# Mutations in a minibinder against a bacterial HPt domain-containing protein

The target was an HPt domain-containing protein from bacteria.

Target sequence: MTGEKILVKVDPDLEELIPGFLENRGKDLTKLRAAMDRNDLPAIQSIGHSLKGVGGGYGFMRLSEIGAELEEAAKAGNAAPLPALINALADYLSRVVVEYG

Starting binder sequence: SRMKRKLKRMGIDVVLALDKGDYSPSAAQLFRDLLSEGRKFLEESPDKTPGTLRFKAAIRQLLALAARNGDEISEENSDEYFPAILEVVKTAN

Backbone model:
């Protein structure tokens, strides 16, 4: 463990959904990295939009914020912040710890 | 109540489908069934406890959002449904 954990409190009623939710975020990170390698800004915009929605719905507010920033930058054709945002997503996902209740 | 548990299960199943990118006719039917059961709960439940009022409010928000989208799901609109459906699940206690 190389950094501080980020605690996210999640409603216990959503517990069944969380393993799949986190697995899908790992797949999103892989897709974002591939899209960056090929400069596919429309793909980054789409993934960012999805992260914004799913993050907000589950209460992962930093995830939703990163998604919104990815979407905004990609929509504007601005690739400059994208590597840092993708790294921030990777870091967040590596540090998040879910607590129920 | 049994209806709250049913709606909770249906909401979870819709979210699982949408999270996998499933917009097939079966997933669309599951979504419309959720909406139909939500309407039925609003019509039939007499309970005015604060928890049930929050649950009814979550259902009304979902129904309003769905009505703006023609009661349909698609890749374009699915991300806006997540918070609304998850609120129904969270308030169904």
């Amino acid at each position: 463990m190389t950094g501080e954990k980020i605690l996210v409190k999640v409603d216990p009623d959503l517990e069944e959904l969380i393993p799949g939710f986190l697995e899908n975020r790992g797949k999103d990170l892989t897709k974002l990295r591939a899209a960056m390698d090929r400069n596919d800004l429309p793909a980054i915009q789409s993934i960012g939009h999805s992260l914004k929605g799913v993050g907000g719905g589950y209460g992962f507010m930093r995830l939703s914020e990163i998604g919104a920033e990815l979407e905004e930058a990609a929509k504007a054709g601005n690739a400059a912040p994208l590597p840092a945002l993708i790294n921030a997503l990777a870091d967040y996902l590596s540090r998040v710890v879910v607590e129920y209740g | 109540s049994r209806m709250k548990r049913k709606l909770k299960r249906m909401g979870i199943d819709v979210v699982l489908a949408l999270d996998k990118g499933d917009y097939s006719p079966s997933a669309a039917q599951l979504f419309r069934d959720l909406l139909s059961e939500g309407r039925k709960f609003l019509e039939e439940s007499p309970d005015k406890t604060p928890g049930t009022l929050r649950f009814k409010a979550a259902i009304r928000q979902l129904l309003a959002l769905a009505a703006r989208n023609g009661d349909e799901i698609s890749e374009e609109n699915s991300d806006e449904y997540f918070p609304a459906i998850l609120e129904v699940v969270k308030t169904a206690n």

All structures and binding effects described here were predicted by computation, and none was measured.

## 1. P83V

P83V, in helix 4 of the binder, was predicted to strengthen the interaction with the target. The original proline lay against target G57, whereas the valine rested on G53, one turn earlier in the same target helix. Glycines leave a helix surface open to close approach, which may suit a compact hydrophobic side chain. Replacing proline also restored a backbone NH, so a more regular helix 4 may have contributed. The P83V design became the baseline.

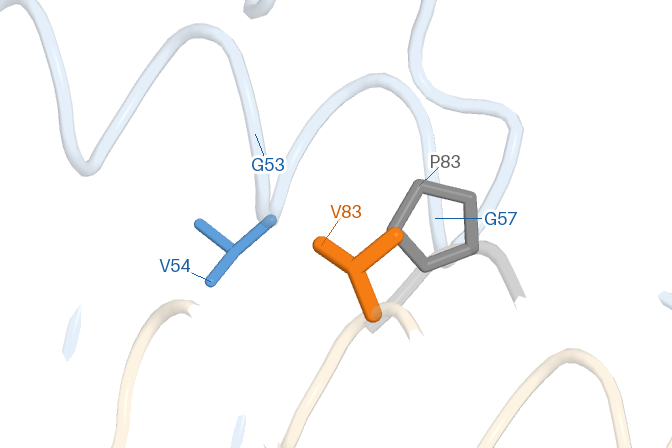
P83V near target G53, V54 and G57, with the old side chain in gray, the new one in orange and target residues in blue. Throughout, dashed lines are the polar contacts of just the one model drawn; only those that persist from model to model count as bonds in the text.

## 2. D79H

With D79H, also in helix 4, predicted engagement with the target declined. Binder D79 had both touched target S50 and formed a hydrogen bond with it, and histidine retained only the touch. The bulkier ring may have been unable to present a polar atom to the serine at a suitable angle. D79 was retained.

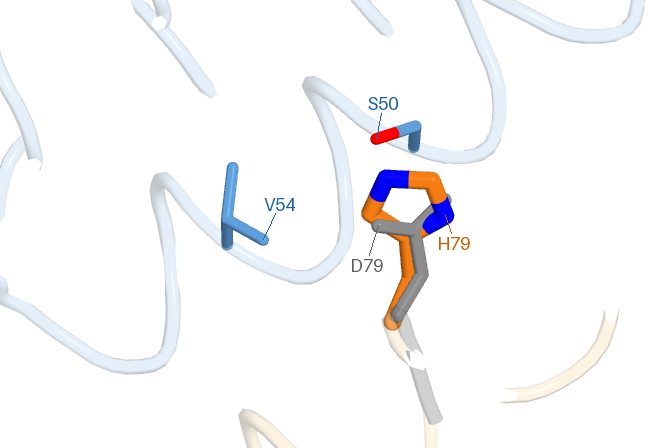
D79H beside target S50 and V54.

## 3. D19Q

Bearing D19Q in helix 1, the binder was predicted to bind the target much more strongly. The aspartate had formed a hydrogen bond with target N24. Glutamine lay against target G20 and hydrogen-bonded to Y58 and the backbone of L17, while a backbone hydrogen bond maintained the link to N24. Glutamine is longer than aspartate and can donate hydrogen bonds as well as accept them, which probably let it reach and satisfy these partners. D19Q joined P83V in the baseline.

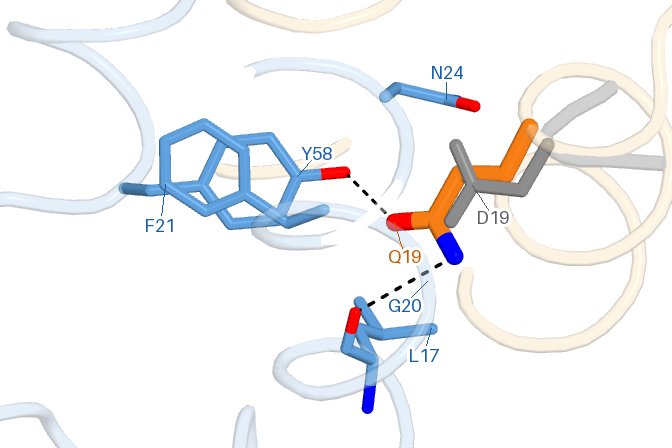
D19Q among target L17, G20, F21, N24 and Y58.

## 4. L16I

The helix 1 mutation L16I weakened the modelled interaction. Leucine and isoleucine both sat against target L17, so the contacts did not explain the difference. Isoleucine branches closer to the backbone and is somewhat less favorable in helices, which offered one possible reason. The baseline kept L16.

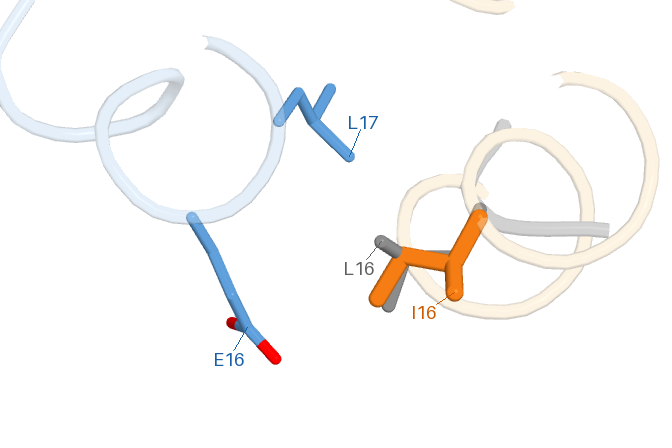
L16I next to target E16 and L17.

## 5. L86A

Computed engagement with the target intensified with L86A in helix 4. Leucine had contacted target G57 and Y58, and alanine reached only Y58. Elsewhere, binder I12 gained contact with target E16, binder F82 gained a backbone hydrogen bond with target Y58, and binder V83 shifted from target G53 to V54. Binder Q19 lost its hydrogen bond to Y58.

These scattered changes suggested that a smaller side chain let the binder settle differently on the target, and that the bond between Q19 and Y58 was dispensable. L86A was carried forward with P83V and D19Q.

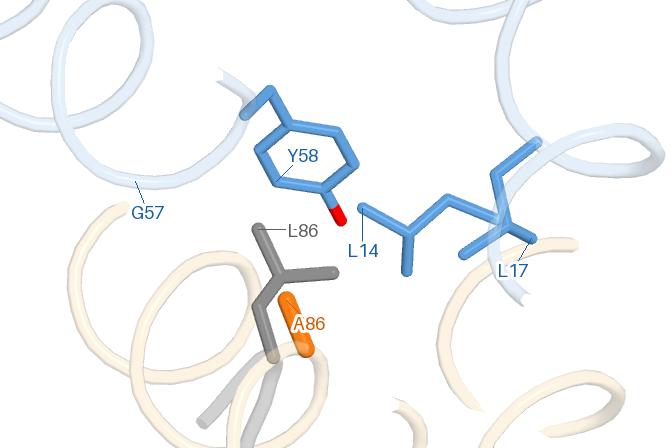
L86A with target L14, L17, G57 and Y58.

## 6. Q19L

With Q19L in helix 1, the binder was expected to bind less strongly. Leucine made nonpolar contact with target L17, G20 and F21 and preserved the backbone hydrogen bond with N24, but it could not replace glutamine's bond to the L17 backbone. Contacts from binder I12 to target E16 and from binder V83 to target V54 also disappeared. The polar amide thus appeared more useful here than added hydrophobic surface, and Q19 stayed.

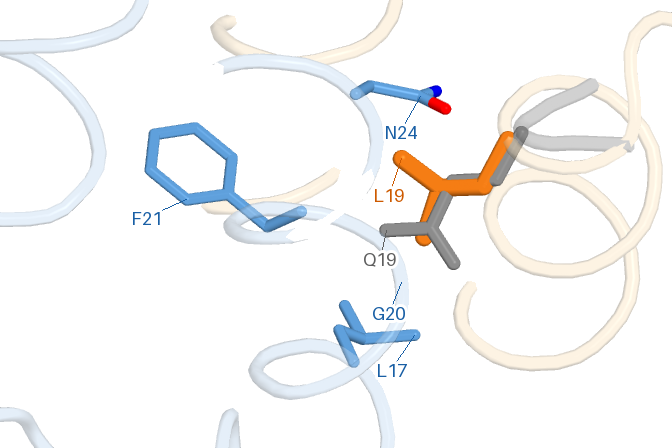
Q19L among target L17, G20, F21 and N24.

## 7. V83Y

V83Y in helix 4 was predicted to weaken the interaction. The baseline valine rested on target V54, while tyrosine met G57 instead, as the starting proline had. Both residues that contacted G57 from this position therefore fared worse than valine, consistent with a preference for a compact side chain directed toward target G53 and V54. The mutation was not kept.

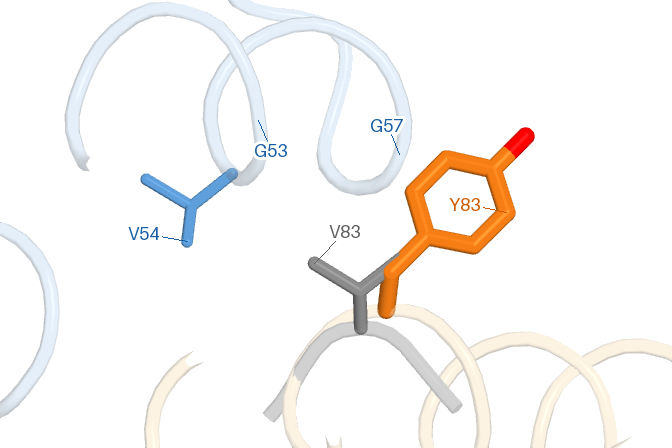
V83Y near target G53, V54 and G57.

## 8. R9W

The R9W design's predicted engagement with the target fell sharply. In helix 1, binder R9 had formed a salt bridge with target E16. Tryptophan lay against that glutamate but offered no complementary charge, and binder I12 lost its own contact with E16. Placing a large, mostly nonpolar ring beside a carboxylate probably added to any cost of removing the ion pair. R9 remained in the baseline.

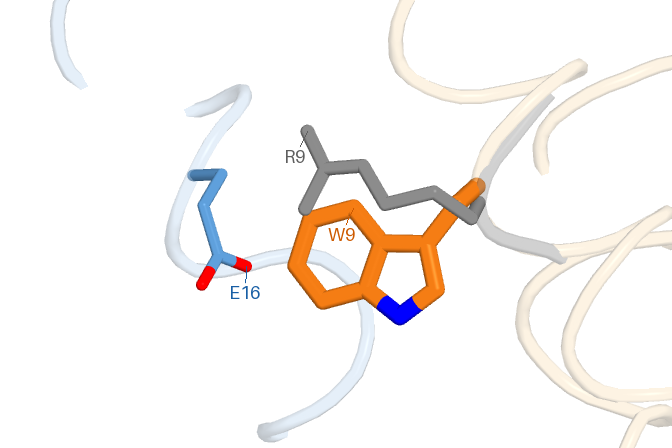
R9W beside target E16.

## 9. R9T

Carrying R9T at the same position, the binder was predicted to bind less strongly. The short threonine lost the salt bridge to target E16 and had no stable contact with the target. A salt bridge appeared between binder E75 and target K31 but evidently did not compensate. The decline was smaller than with tryptophan, suggesting that leaving E16 unpaired was less harmful than crowding it. The baseline was unchanged.

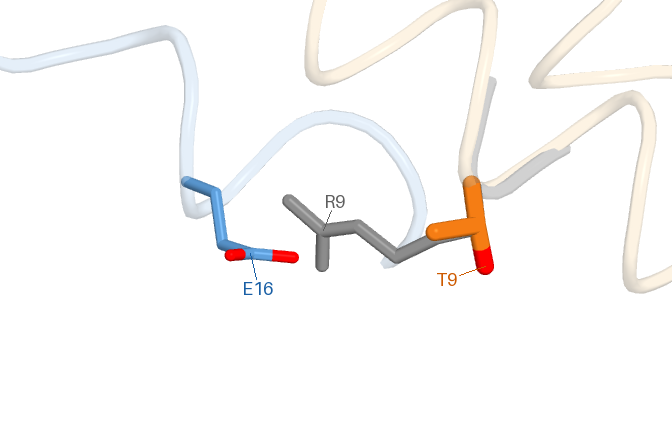
R9T beside target E16.

## 10. L16F

L16F in helix 1 weakened the computed interaction. Phenylalanine maintained leucine's contact with target L17 and extended to target E16, so a broader footprint did not translate into a better design. As with isoleucine, the shape of the side chain may have suited the site less well than that of leucine, although no lost contact accounted for the result. L16 was again retained.

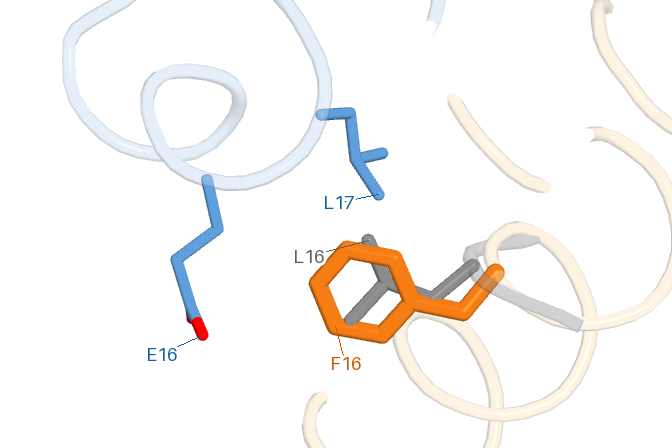
L16F next to target E16 and L17.

## 11. F82A

Predicted engagement with the target increased with F82A in helix 4. Phenylalanine had leaned on target V54 and shared a backbone hydrogen bond with target Y58. Alanine gave up the V54 contact and preserved the hydrogen bond, so no new interaction explained the gain. One interpretation, in line with L86A, was that less bulk on this face of helix 4 eased its fit against the glycine-rich target helix. F82A entered the baseline alongside P83V, D19Q and L86A.

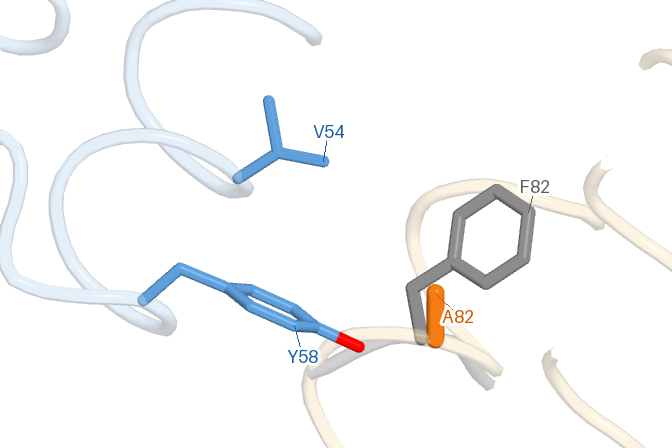
F82A with target V54 and Y58.

## 12. D79T

Bearing D79T in helix 4, the binder was predicted to bind with about the same strength. In this baseline, D79 touched target S50 and V54 without a hydrogen bond. Threonine kept those contacts and added a hydrogen bond to S50, with no evident benefit. Taken with D79H, this suggested that a small polar side chain mattered more than the bond itself or a negative charge. D79T was not carried forward.

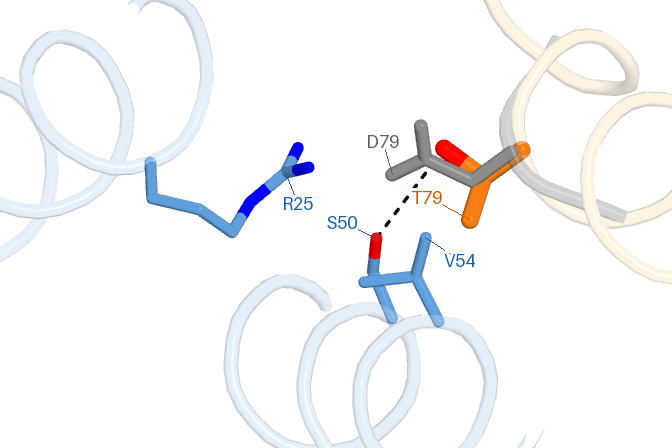
D79T with target R25, S50 and V54.

## 13. L16Q

L16Q in helix 1 left the modelled interaction essentially unchanged. Glutamine lay against target L17, as leucine had, and also hydrogen-bonded to the backbone of target E16. That bond may have offset the loss of hydrophobic character. Unlike isoleucine and phenylalanine, glutamine has neither a branch next to the backbone nor a ring, which could explain why it was tolerated. The baseline kept leucine.

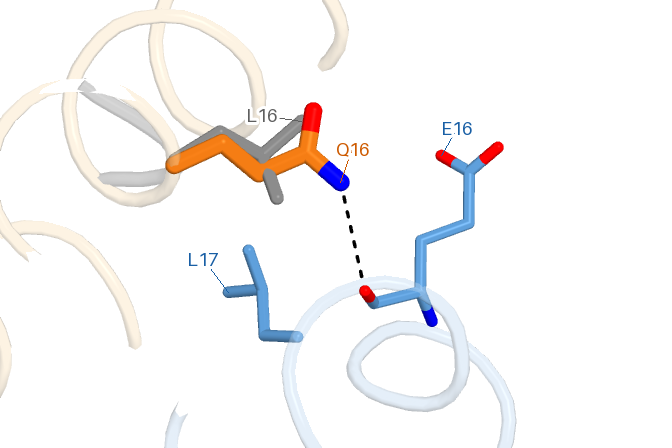
L16Q next to target E16 and L17.

## 14. V15F

The V15F design's computed engagement with the target dropped steeply. Binder V15, in helix 1, had contacted target L17, and phenylalanine reached both L17 and Y58. However, the backbone hydrogen bonds linking binder Q19 to target N24 and binder A82 to target Y58 were lost. Because the losses involved helices 1 and 4 alike, the ring may have acted as a wedge between the proteins. V15 was retained.

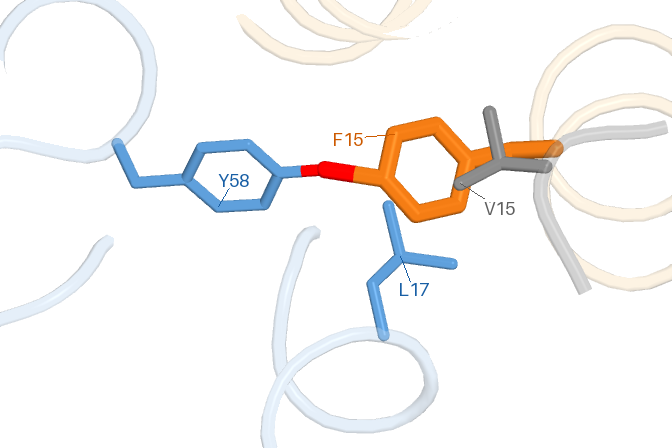
V15F near target L17 and Y58.

## 15. V14I

With V14I, the binder was expected to bind about as strongly as the baseline. Although this position adjoined V15 in helix 1, neither valine nor isoleucine made lasting contact with the target. Successive helical residues point in different directions, so the added carbon probably lay outside the interface. The mutation was not adopted.

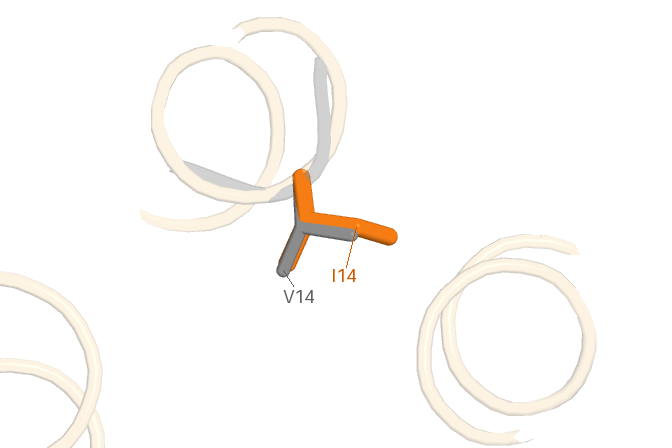
V14I, with no target residue close enough to be drawn.

## 16. T49S

T49S, in a binder loop, had no appreciable effect on the predicted interaction. Neither residue engaged the target consistently, and exchanging one small hydroxyl-bearing side chain for another presumably left the binding helices undisturbed. T49 stayed in the baseline.

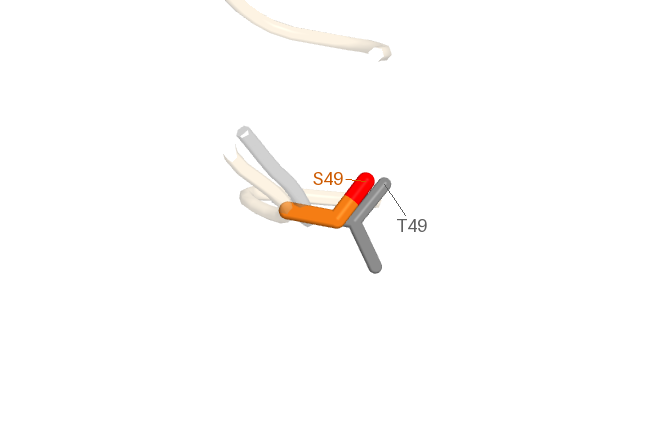
T49S, with no target residue near enough to appear.

## 17. R9T

When R9T was introduced into the current baseline, predicted engagement remained steady. As in design 9, threonine in helix 1 gave up the salt bridge to target E16 and formed no stable contact in its place. The earlier baseline, in which this mutation was unfavorable, differed only in lacking F82A. The value of the salt bridge may therefore have depended on the rest of the interface, or the difference may have reflected variation between predictions; the contacts did not settle this. R9 was kept.

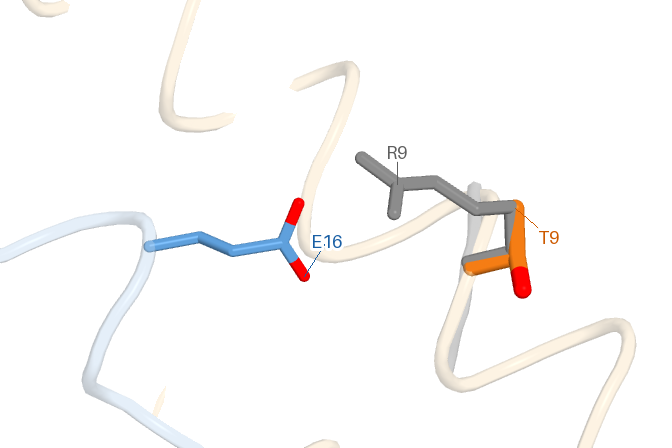
R9T shown with target E16.

## The best design and what the predictions favored

The best design was design 11, which combined D19Q, F82A, P83V and L86A. It was predicted to bind far better than the starting sequence, and its interface was modelled with confidence.

Final binder sequence: SRMKRKLKRMGIDVVLALQKGDYSPSAAQLFRDLLSEGRKFLEESPDKTPGTLRFKAAIRQLLALAARNGDEISEENSDEYAVAIAEVVKTAN

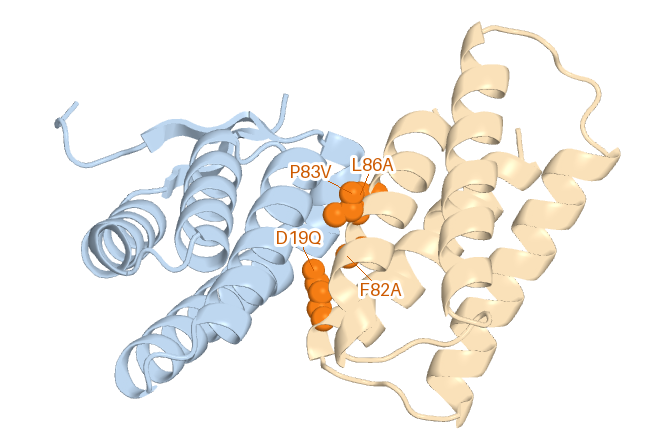
The whole final complex, with the target in pale blue, the binder in pale orange and side chains that differ from the start as orange spheres.

Binder helices 1 and 4 carried the interface. Binder K8, R9 and E75 formed salt bridges with target D13, E16 and K31, respectively. Binder I12 lay against target E16, V89 against D13 and L14, and K90 against D11 and L14, with a hydrogen bond to the G57 backbone. Of these binder positions, only 9 was varied. Arginine was the safest choice there, since threonine was at best neutral and tryptophan was strongly disfavored.

Elsewhere on helix 1, the predictions favored glutamine at position 19, where a neutral amide could lie over target G20 and bond to the L17 backbone. This mutation gave the largest gain, and neither aspartate nor leucine matched it. Against target L17, they favored a small hydrophobic valine at position 15 and leucine or glutamine at position 16, rather than isoleucine.

On helix 4, facing the target surface from S50 to Y58, the predictions favored small side chains: aspartate or threonine at 79, valine at 83, and alanine at 82 and 86. The main feature to avoid was aromatic bulk, which fared worse than the baseline or its replacement at positions 9, 15, 16, 79, 82 and 83, even where the ring touched more of the target.